The target is nitrogen regulatory protein P-II from bacteria, and the sequence shown may be one domain of it. The binder is an antibody Fv, numbered sequentially along each chain.

Target: MKKIEAIIKPFKLDEVKEALQDIGIQGLSVTEVKGFGRQKGHTELYRGAEYVVDFLPKVKVEVVVQDDMVDGAIEAIVQAARTDKIGDGKIFVSPVDQAIRIRTGESGDDAI

Starting design, the first baseline: VH: EVQLQQSGPELVKPGASVKMSCKASGYTFAEYEMHWVKQKPGQGLEWIGYIFSLLDTIKYNEKFKGKATLTSDKSSSTAYMELSSLTSEDSAVYYCARMRKEDYWGQGTLVTVSA VL: DIVMTQSPATLSVTPGDRVSLSCRASQSINKALHWYRQKSHESPRLLIKYASKLASGIPSRFSGSGSGSDFTLSINSVEPEDVGVYYCQNLLVPPYTFGSGTKLEIK

In silico complex, binder last:
């Protein structure tokens, strides 16, 4: 099992969600985050003082998949989220040692 | 308009290799999986593998590991499949296809292995 | 590997009949199942994607249902042009295996 965390532009969330559902992903989690990177912040005025806003809104999509689905999930996210412009985001893949469905106690691939 | 144009038929001897092509047009080639499918005369479809050129991802059906080699050339929007150590069991039509959300198939490349 | 089992192997029908083709996966593939029709001497053509979504340009007489391991392709009024071999395909995990096919014939 692997956890896939995709940090993407917020307006791409619906496309990424649809793409993951289409390849058989039944559940995912979404978190609002702030990102800093090559899509630099911008300058704002507050009470006549200029200051830099370094972080931009992003969305983190989180899903756990069986090993055989990892490459397909990565491809679906990349295809759906890509604008070919700065700030398209990143995908992180990490191992998951154990998954447990709280209601039933099912574990491993049966729990995801 | 999306099109997948495959190379022409091949007549080859046992033990040889053959390399066929699939030229894509009408979309951004690297951003989509290119699948390869085998169909022996009068028989069903066998999935061989795919290449996803943007990330350099290649997946094979284990049955075809060592038999098929998938490559691509992003600059020419062309996918390739090479079949090695040919036997009569490799005589088939070979399709390239873009699958999943939208469906596009090449016209097929006939490979005939004959002494 | 996920084995895709199709039944019947051959189906002979009269134009206007309602028909159902069965596809069973050896383990759950959720809704990651596509249906294709291949006419003689042609490339396969997608009919139904993701178990139940009609592909672009496909007549509404075609429909798909099912989830998990049991799937059905229905044609509510068969036309002579529907002659061909119908394949289901697993697209959840590699290898992306096809079923053995159902040949549809007109009596």
């Amino acid at each position: 099992m692997k956890k896939i965390e995709a940090i993407i532009k917020p307006f791409k969330l619906d496309e990424v969600k649809e793409a993951l559902q289409d390849i058989g992903i039944q559940g995912l989690s979404v978190t609002e985050v702030k990102g800093f990177g090559r899509q630099k912040g911008h300058t704002e005025l507050y009470r006549g003082a200029e200051y830099v806003v370094d972080f931009l809104p992003k969305v983190k999509v989180e899903v756990v998949v069986q090993d055989d689905m990892v490459d397909g999930a990565i491809e679906a996210i990349v295809q759906a989220a890509r604008t070919d412009k700065i700030g398209d985001g990143k995908i992180f893949v990490s191992p998951v040692d154990q998954a447990i469905r709280i209601r039933t106690g099912e574990s491993g691939d049966d729990a995801i | 308009e999306v099109q997948l144009q495959q190379s022409g038929p091949e007549l080859v001897k046992p033990g040889a290799s053959v390399k066929m092509s699939c030229k894509a047009s009408g979309y951004t080639f690297a951003e989509y999986e290119m699948h390869w499918v085998k169909q022996k005369p009068g028989q069903g479809l066998e999935w061989i593998g795919y290449i996803f050129s943007l990330l350099d991802t290649i997946k094979y059906n284990e049955k075809f590991k060592g038999k098929a080699t998938l490559t691509s050339d992003k600059s020419s929007s062309t996918a390739y499949m090479e079949l090695s150590s040919l036997t009569s069991e490799d005589s088939a039509v070979y399709y390239c296809a873009r699958m999943r959300k939208e469906d596009y198939w090449g016209q097929g490349t006939l490979v005939t292995v004959s002494a | 590997d996920i084995v895709m089992t199709q039944s019947p192997a051959t189906l002979s029908v009269t134009p206007g009949d309602r028909v159902s083709l069965s596809c069973r996966a050896s383990q759950s593939i959720n809704k990651a199942l596509h249906w294709y029709r291949q006419k003689s001497h042609e490339s396969p053509r997608l009919l139904i994607k993701y178990a139940s979504k009609l592909a672009s340009g496909i007549p509404s007489r075609f429909s798909g249902s099912g989830s998990g391991s049991d799937f059905t392709l229905s044609i509510n009024s068969v036309e002579p042009e529907d002659v061909g071999v119908y394949y289901c395909q697993n697209l959840l995990v590699p290898p992306y295996t096809f079923g053995s096919g159902t040949k549809l014939e007109i009596k």

Every structure and every binding effect described here is computed; none has been measured in a laboratory.

The first mutant carries heavy E33→Y, in CDR-H1. It is predicted to destabilize the complex by a large margin, so the baseline stays as it is. In the baseline, heavy E33 lies against the target's E75, a neighbor of like charge. The new tyrosine relieves that and even hydrogen-bonds to the target's D71, but the pose shifts: heavy Y50 loses its hydrogen bond to E75, and the backbone of heavy E31 loses its bond to Q79. The likely lesson is that a good local contact does not pay for a disturbed neighborhood.

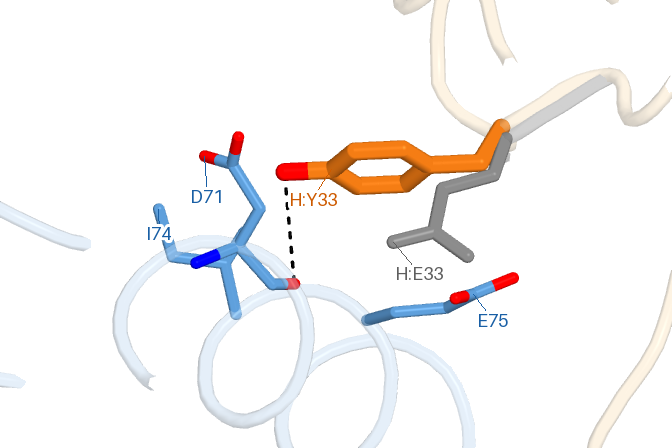
Heavy E33→Y near target D71, I74 and E75, with the old side chain in gray, the new one in orange and the target's residues in blue. Only one of the repeated predictions is pictured each time, with dashes for its possible hydrogen bonds; the description keeps to bonds found in a majority of the models.

The next mutant pairs heavy Y50→F, in CDR-H2, with light P94→V, in CDR-L3. The calculation disfavors it strongly, and the baseline is kept. Heavy Y50 hydrogen-bonds to the target's E75 and lies against it; phenylalanine has no hydroxyl with which to keep that bond, which may be part of the cost. Light P94 makes only slight contact with D68. The model finds no placement it trusts for the mutant, and the two replacements cannot be judged separately.

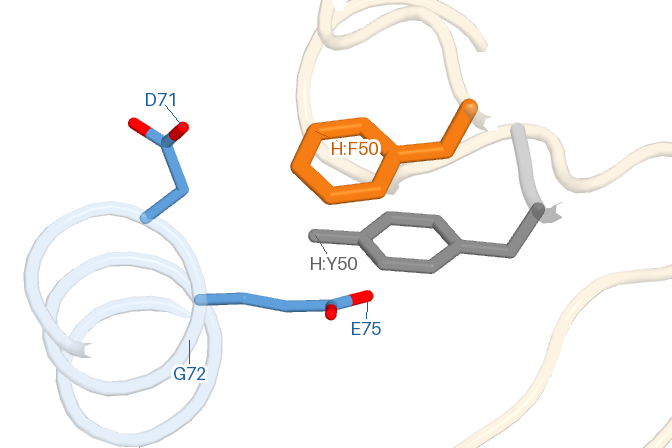
Heavy Y50→F near target D71, G72 and E75.

Now two heavy-chain replacements together: Y32→M in CDR-H1 and T57→L in CDR-H2. Again the complex is predicted to be much less stable, and the baseline does not change. Before the replacements, Y32 rests on the target's Q79 and T57 on D71. Both new side chains are greasy and offer nothing polar to those partners, a plausible reason for the loss. The modelled pose is too uncertain to say more, or to divide the blame.

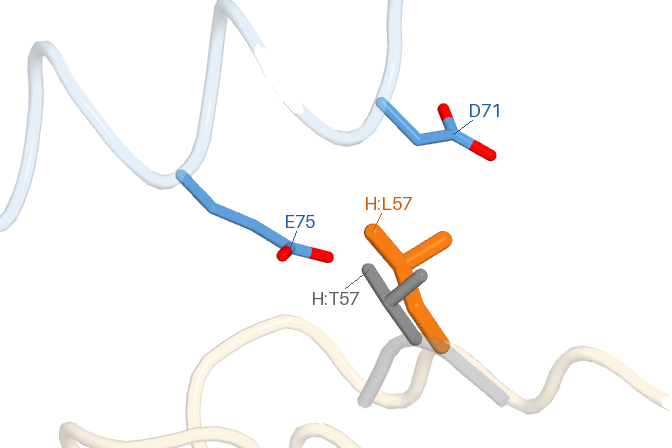
Heavy T57→L near target D71 and E75.

Light L92→I, in CDR-L3, makes a gentler mutant. The calculation sees essentially no difference, and the baseline is retained. Leucine touches the target's G24 and M69; isoleucine keeps M69 and gives up G24. The two side chains are equally hydrophobic and equal in size, which probably explains the neutral result.

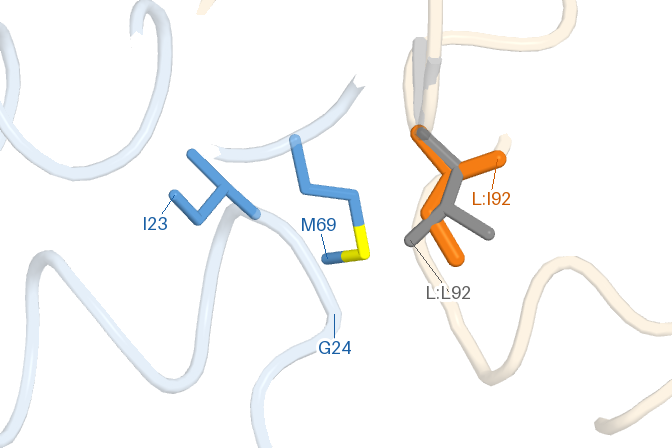
Light L92→I near target I23, G24 and M69.

In CDR-L1, light A32→V adds a little hydrophobic bulk. This mutant is predicted to stabilize the complex, and it becomes the new baseline. Alanine only grazes the target's I23, while valine sits firmly against it. Burying more nonpolar surface against a nonpolar partner is the natural inference.

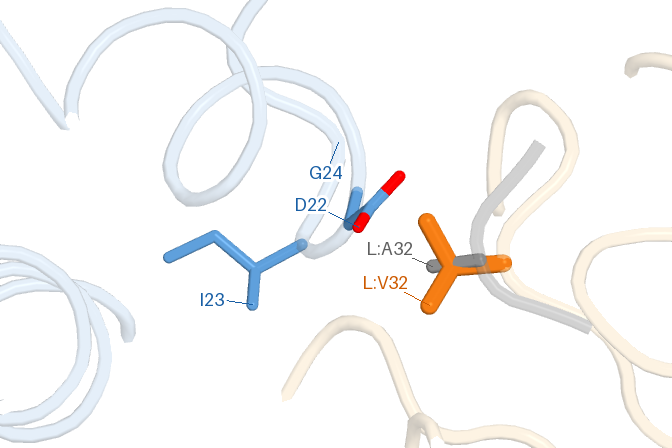
Light A32→V near target D22, I23 and G24.

With light V32 in place, the next mutant has heavy F52→N, in CDR-H2. It is strongly disfavored by the calculation, and the baseline holds. Phenylalanine lies against the target's E75; the smaller, polar asparagine makes only faint contact with D71. The pose shifts too, moving heavy Y50's hydrogen bond from E75 to D71 and bringing heavy E33 close to D71, a like charge. Losing a large aromatic anchor probably lets the heavy chain slide.

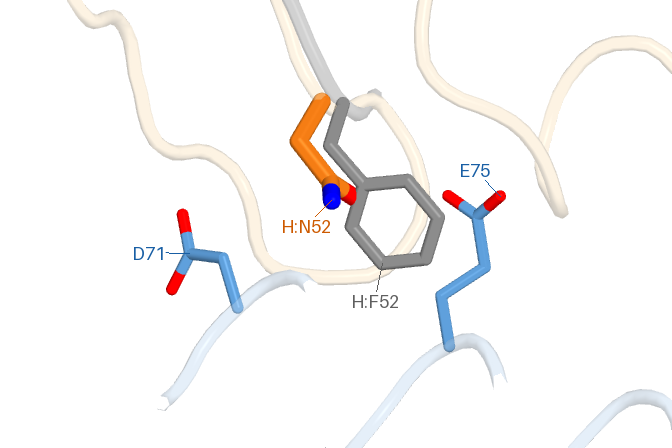
Heavy F52→N near target D71 and E75, with the old binder laid onto the new pose.

Light V93→I, in CDR-L3, lengthens a hydrophobic side chain. Its predicted effect is negligible, so the baseline remains. Valine touches the target's D68 and M69, and isoleucine keeps only D68. Elsewhere, heavy K101 picks up a salt bridge with E18. The gain and the loss may simply offset each other.

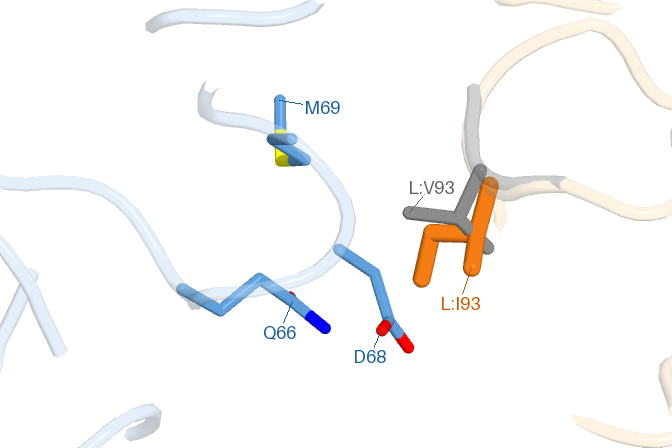
Light V93→I near target Q66, D68 and M69.

The following mutant joins heavy L54→S, in CDR-H2, to light V93→Y, in CDR-L3. It is predicted to be far less stable than the baseline, which carries on unchanged. In the baseline, heavy L54 lies along the target's R82, and light V93 meets D68 and M69. Serine is too small to cover much of R82, and tyrosine is much bulkier than valine, so either replacement could be at fault. No trustworthy pose emerges to decide between them.

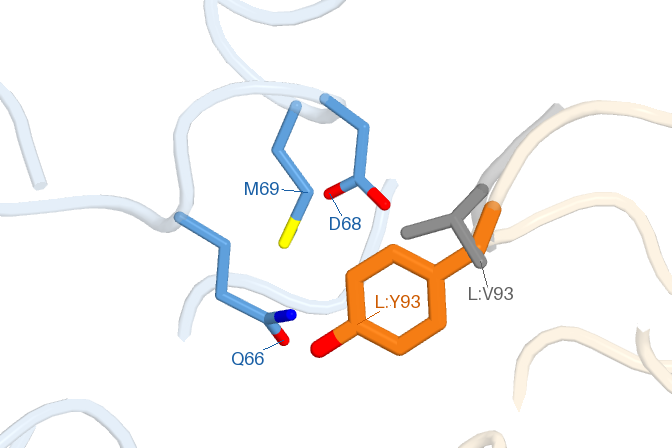
Light V93→Y near target Q66, D68 and M69, with the variant laid onto the earlier design's pose.

Another pair follows: heavy L55→Y in CDR-H2 and light N30→Q in CDR-L1. The calculation favors this mutant, and both replacements enter the baseline. Heavy L55 hardly reaches the target's I74 and V78; tyrosine lies against V70, I74 and the target's own V93. Light Q30 keeps the hydrogen bond from N30's side chain to the backbone of G24 and adds one to Q26. The pose shifts, and heavy Y50 gives up its contacts with E75 while heavy Y32 gains some with E75 and Q79. Both larger side chains reach more of the target, but their shares of the gain are unknown.

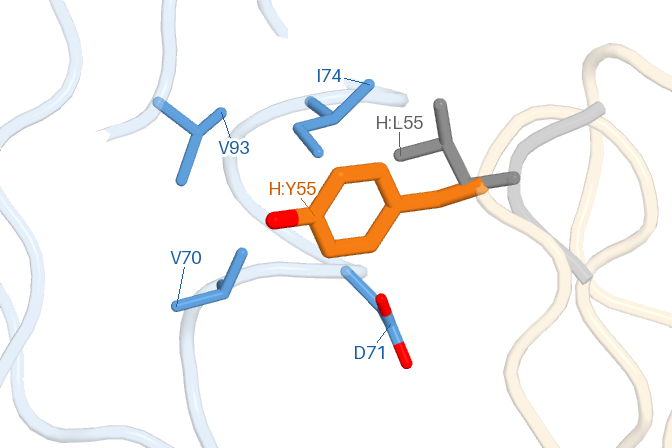
Heavy L55→Y near target V70, D71, I74 and V93, with the old binder laid onto the new pose.

Two charge changes come next in the heavy chain: Y32→R in CDR-H1 and R100→E in CDR-H3. The mutant is predicted to lose a great deal of stability, and the baseline stands. Y32 now rests on the target's E75 and Q79 and hydrogen-bonds to Q79. R100 only skims I23, G72 and E75, but a glutamate there would put a negative charge near E75, a possible source of repulsion. The pose is not reliable, and the effects remain entangled.

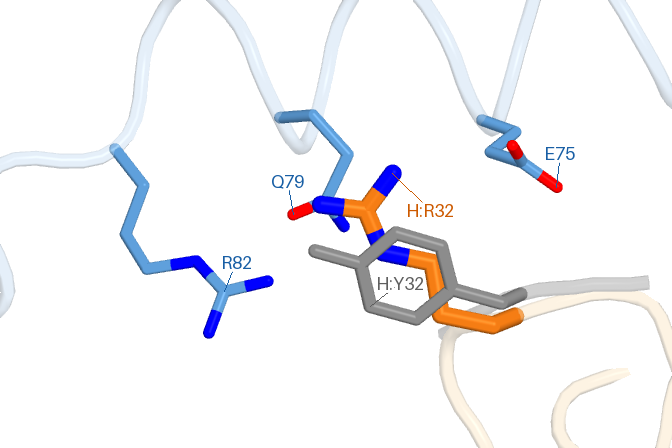
Heavy Y32→R near target E75, Q79 and R82, with the variant laid onto the earlier design's pose.

Light K53→G, in CDR-L2, strips a side chain away altogether. The calculation disfavors it heavily, leaving the baseline untouched. Here the explanation is direct: K53 forms salt bridges with the target's E18 and D22, and glycine has no charge to offer either acid. Without them, the model no longer places the binder with confidence.

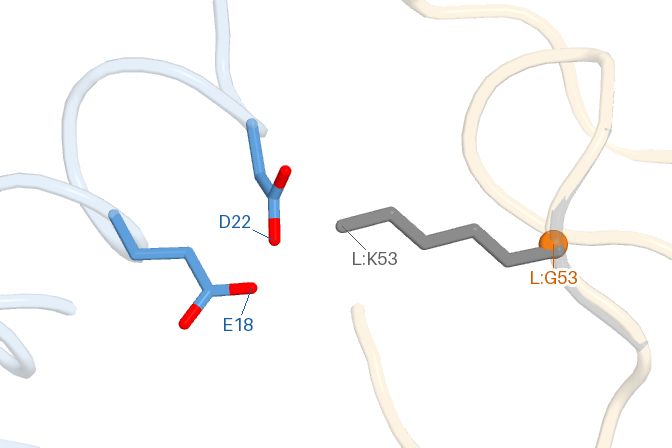
Light K53→G near target E18 and D22, with the variant laid onto the earlier design's pose.

Light L92 in CDR-L3 returns, this time as L92→W. The mutant is predicted to be much less stable, and the baseline survives. Leucine makes light contact with the target's I23, G24 and M69. Isoleucine, of equal size, was neutral here, so the bulk of tryptophan is the likelier problem than any lack of hydrophobicity. The model offers no dependable pose to confirm it.

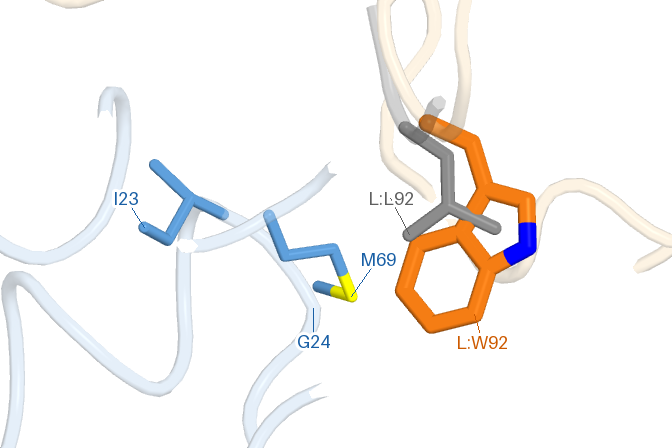
Light L92→W near target I23, G24 and M69, with the variant laid onto the earlier design's pose.

Light P94→N, also in CDR-L3, swaps a rigid side chain for a polar one. It is predicted to destabilize the complex severely, and the baseline is kept. Proline lies against the target's D68; in the mutant, the backbone at position 94 hydrogen-bonds to D68 instead. That gain comes with a shifted pose that loses heavy T57's hydrogen bond to D71, heavy K59's salt bridge with D68 and light Q30's bond to the backbone of G24. Proline's stiffness may help hold the loop in shape.

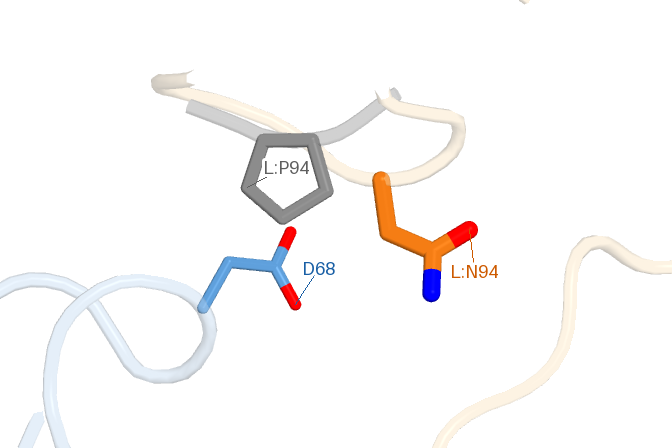
Light P94→N near target D68.

Heavy Y32→T tests the CDR-H1 tyrosine alone. The calculation finds a large loss, and the baseline is unchanged. Tyrosine lies against the target's E75 and Q79 and hydrogen-bonds to Q79; threonine finds no lasting contact, and the binder settles in a different pose. Threonine keeps a hydroxyl but lacks the large aromatic ring, so the ring's size and reach probably matter.

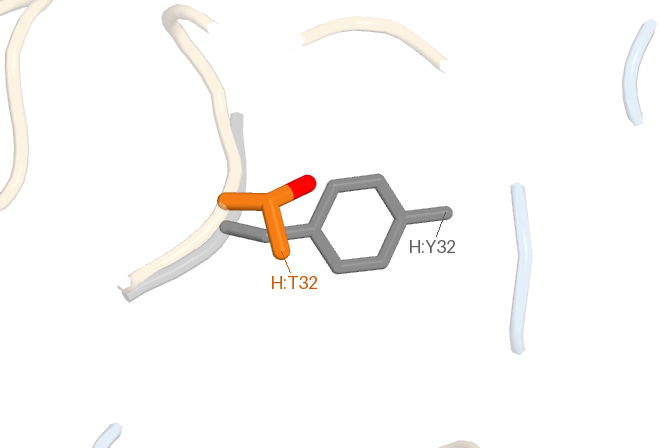
Heavy Y32→T, with the old binder laid onto the new pose and no target residue close enough to be drawn.

The next mutant combines light Q30→N, in CDR-L1, with light V93→S, in CDR-L3. It is predicted to be much less stable, so the baseline keeps both original residues. Q30 bonds to the backbone of the target's G24 and to the side chain of Q26, and asparagine is shorter. V93 rests on M69, and serine is smaller and polar. Either loss could matter; with no confident pose, neither can be singled out.

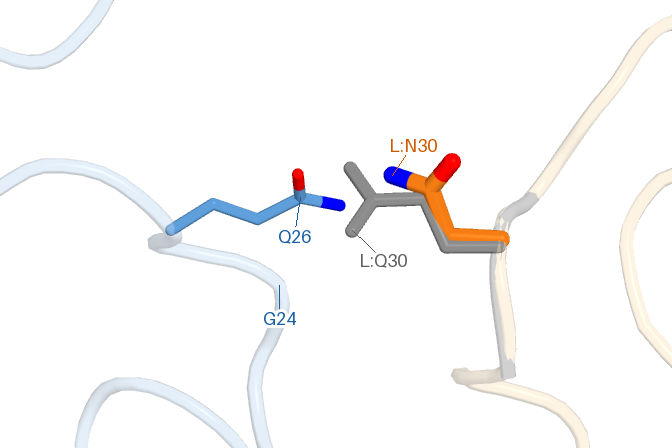
Light Q30→N near target G24 and Q26, with the variant laid onto the earlier design's pose.

Heavy T57→S, in CDR-H2, trims off a single methyl group. This mutant is predicted to stabilize the complex, and serine joins the baseline. Threonine both hydrogen-bonds to the target's D71 and lies against it; serine keeps only the hydrogen bond. The listed contacts therefore do not account for the gain, though a slimmer side chain may fit more comfortably.

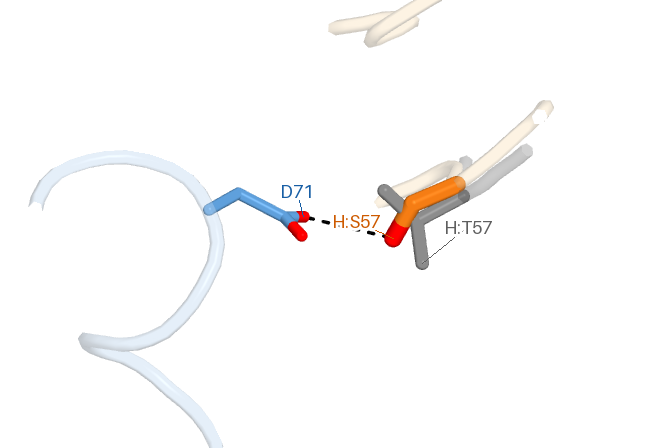
Heavy T57→S near target D71.

Heavy F52→Y, in CDR-H2, adds just one hydroxyl. Even so, it is strongly disfavored by the calculation, and the baseline persists. Phenylalanine lies against the target's D71, I74 and E75. Tyrosine holds no steady contact, and the shifted pose also costs heavy Y32 its packing on E75, heavy E33 its hydrogen bond to the backbone of G72 and heavy Y55 its packing on D71. The spot apparently does not welcome the added polar group.

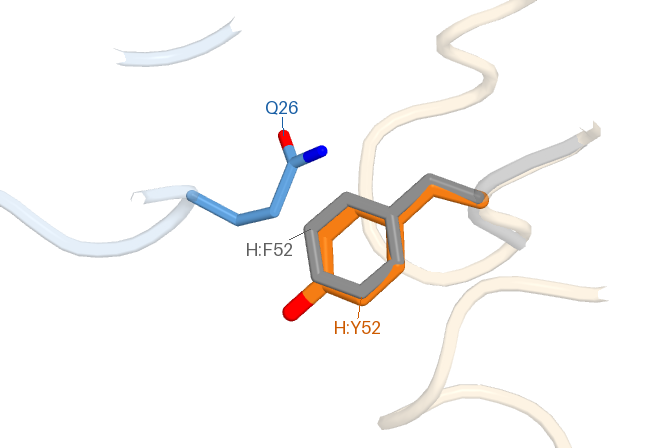
Heavy F52→Y near target Q26, with the old binder laid onto the new pose.

Heavy S57→R, in CDR-H2, puts a long positive side chain opposite an acid. The mutant is predicted to destabilize the complex, though less drastically than many others, and serine stays in the baseline. Arginine does form a salt bridge with the target's D71, replacing serine's hydrogen bond. The attraction evidently does not cover its cost, perhaps because so large a side chain crowds the site.

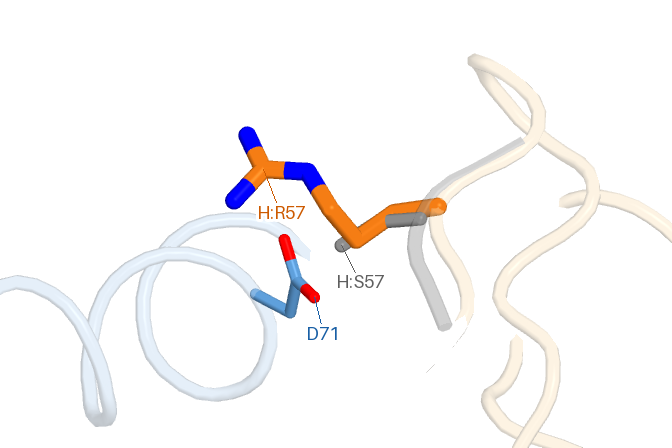
Heavy S57→R near target D71.

The best design is therefore the baseline with heavy L55→Y and T57→S and light N30→Q and A32→V. It is predicted to bind far better than the starting design, with a confidently modelled interface.

Final design: VH: EVQLQQSGPELVKPGASVKMSCKASGYTFAEYEMHWVKQKPGQGLEWIGYIFSLYDSIKYNEKFKGKATLTSDKSSSTAYMELSSLTSEDSAVYYCARMRKEDYWGQGTLVTVSA VL: DIVMTQSPATLSVTPGDRVSLSCRASQSIQKVLHWYRQKSHESPRLLIKYASKLASGIPSRFSGSGSGSDFTLSINSVEPEDVGVYYCQNLLVPPYTFGSGTKLEIK

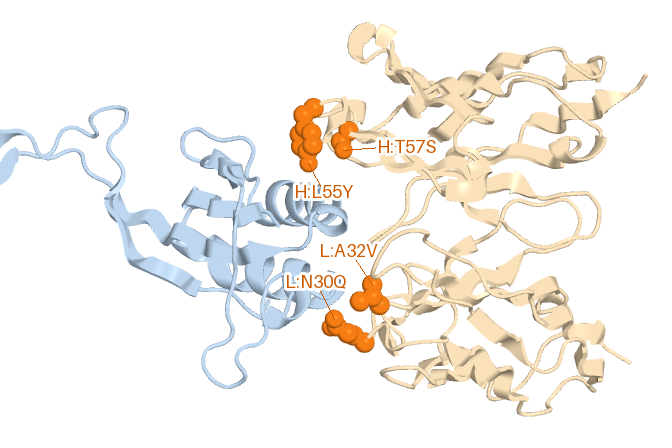
The whole final complex, with the target in pale blue, the binder in pale orange and the side chains that differ from the start as orange spheres.

What does this target want from a binder? On the heavy chain, the predictions favor large aromatics against the helix residues D71, I74, E75 and Q79. Position 52 wants phenylalanine specifically, since both asparagine and tyrosine fare badly. Position 32 wants tyrosine: threonine alone fails, as do methionine and arginine in pairs. Tyrosine at 55 looks useful, though it arrived together with light Q30. Position 57 favors a small hydroxyl side chain, serine over threonine, and arginine is worse despite its salt bridge. Glutamate at 33 is best left alone, even with E75 nearby.

On the light chain, a lysine at 53 answers the acids E18 and D22, and losing it is costly. Valine at 32 covers I23. Position 92 accepts leucine or isoleucine but not tryptophan, and position 93 accepts valine or isoleucine, while tyrosine and serine there were seen only in failing pairs. Proline at 94 should stay, as asparagine upsets the pose. Glutamine at 30 reaches G24 and Q26, but its own contribution is unproven.

The general advice from these predictions is to match the target's acids with well-placed lysines or hydroxyls, cover its hydrophobic spots with side chains of modest size on the light chain, and distrust any single new contact that comes at the price of a shifted pose.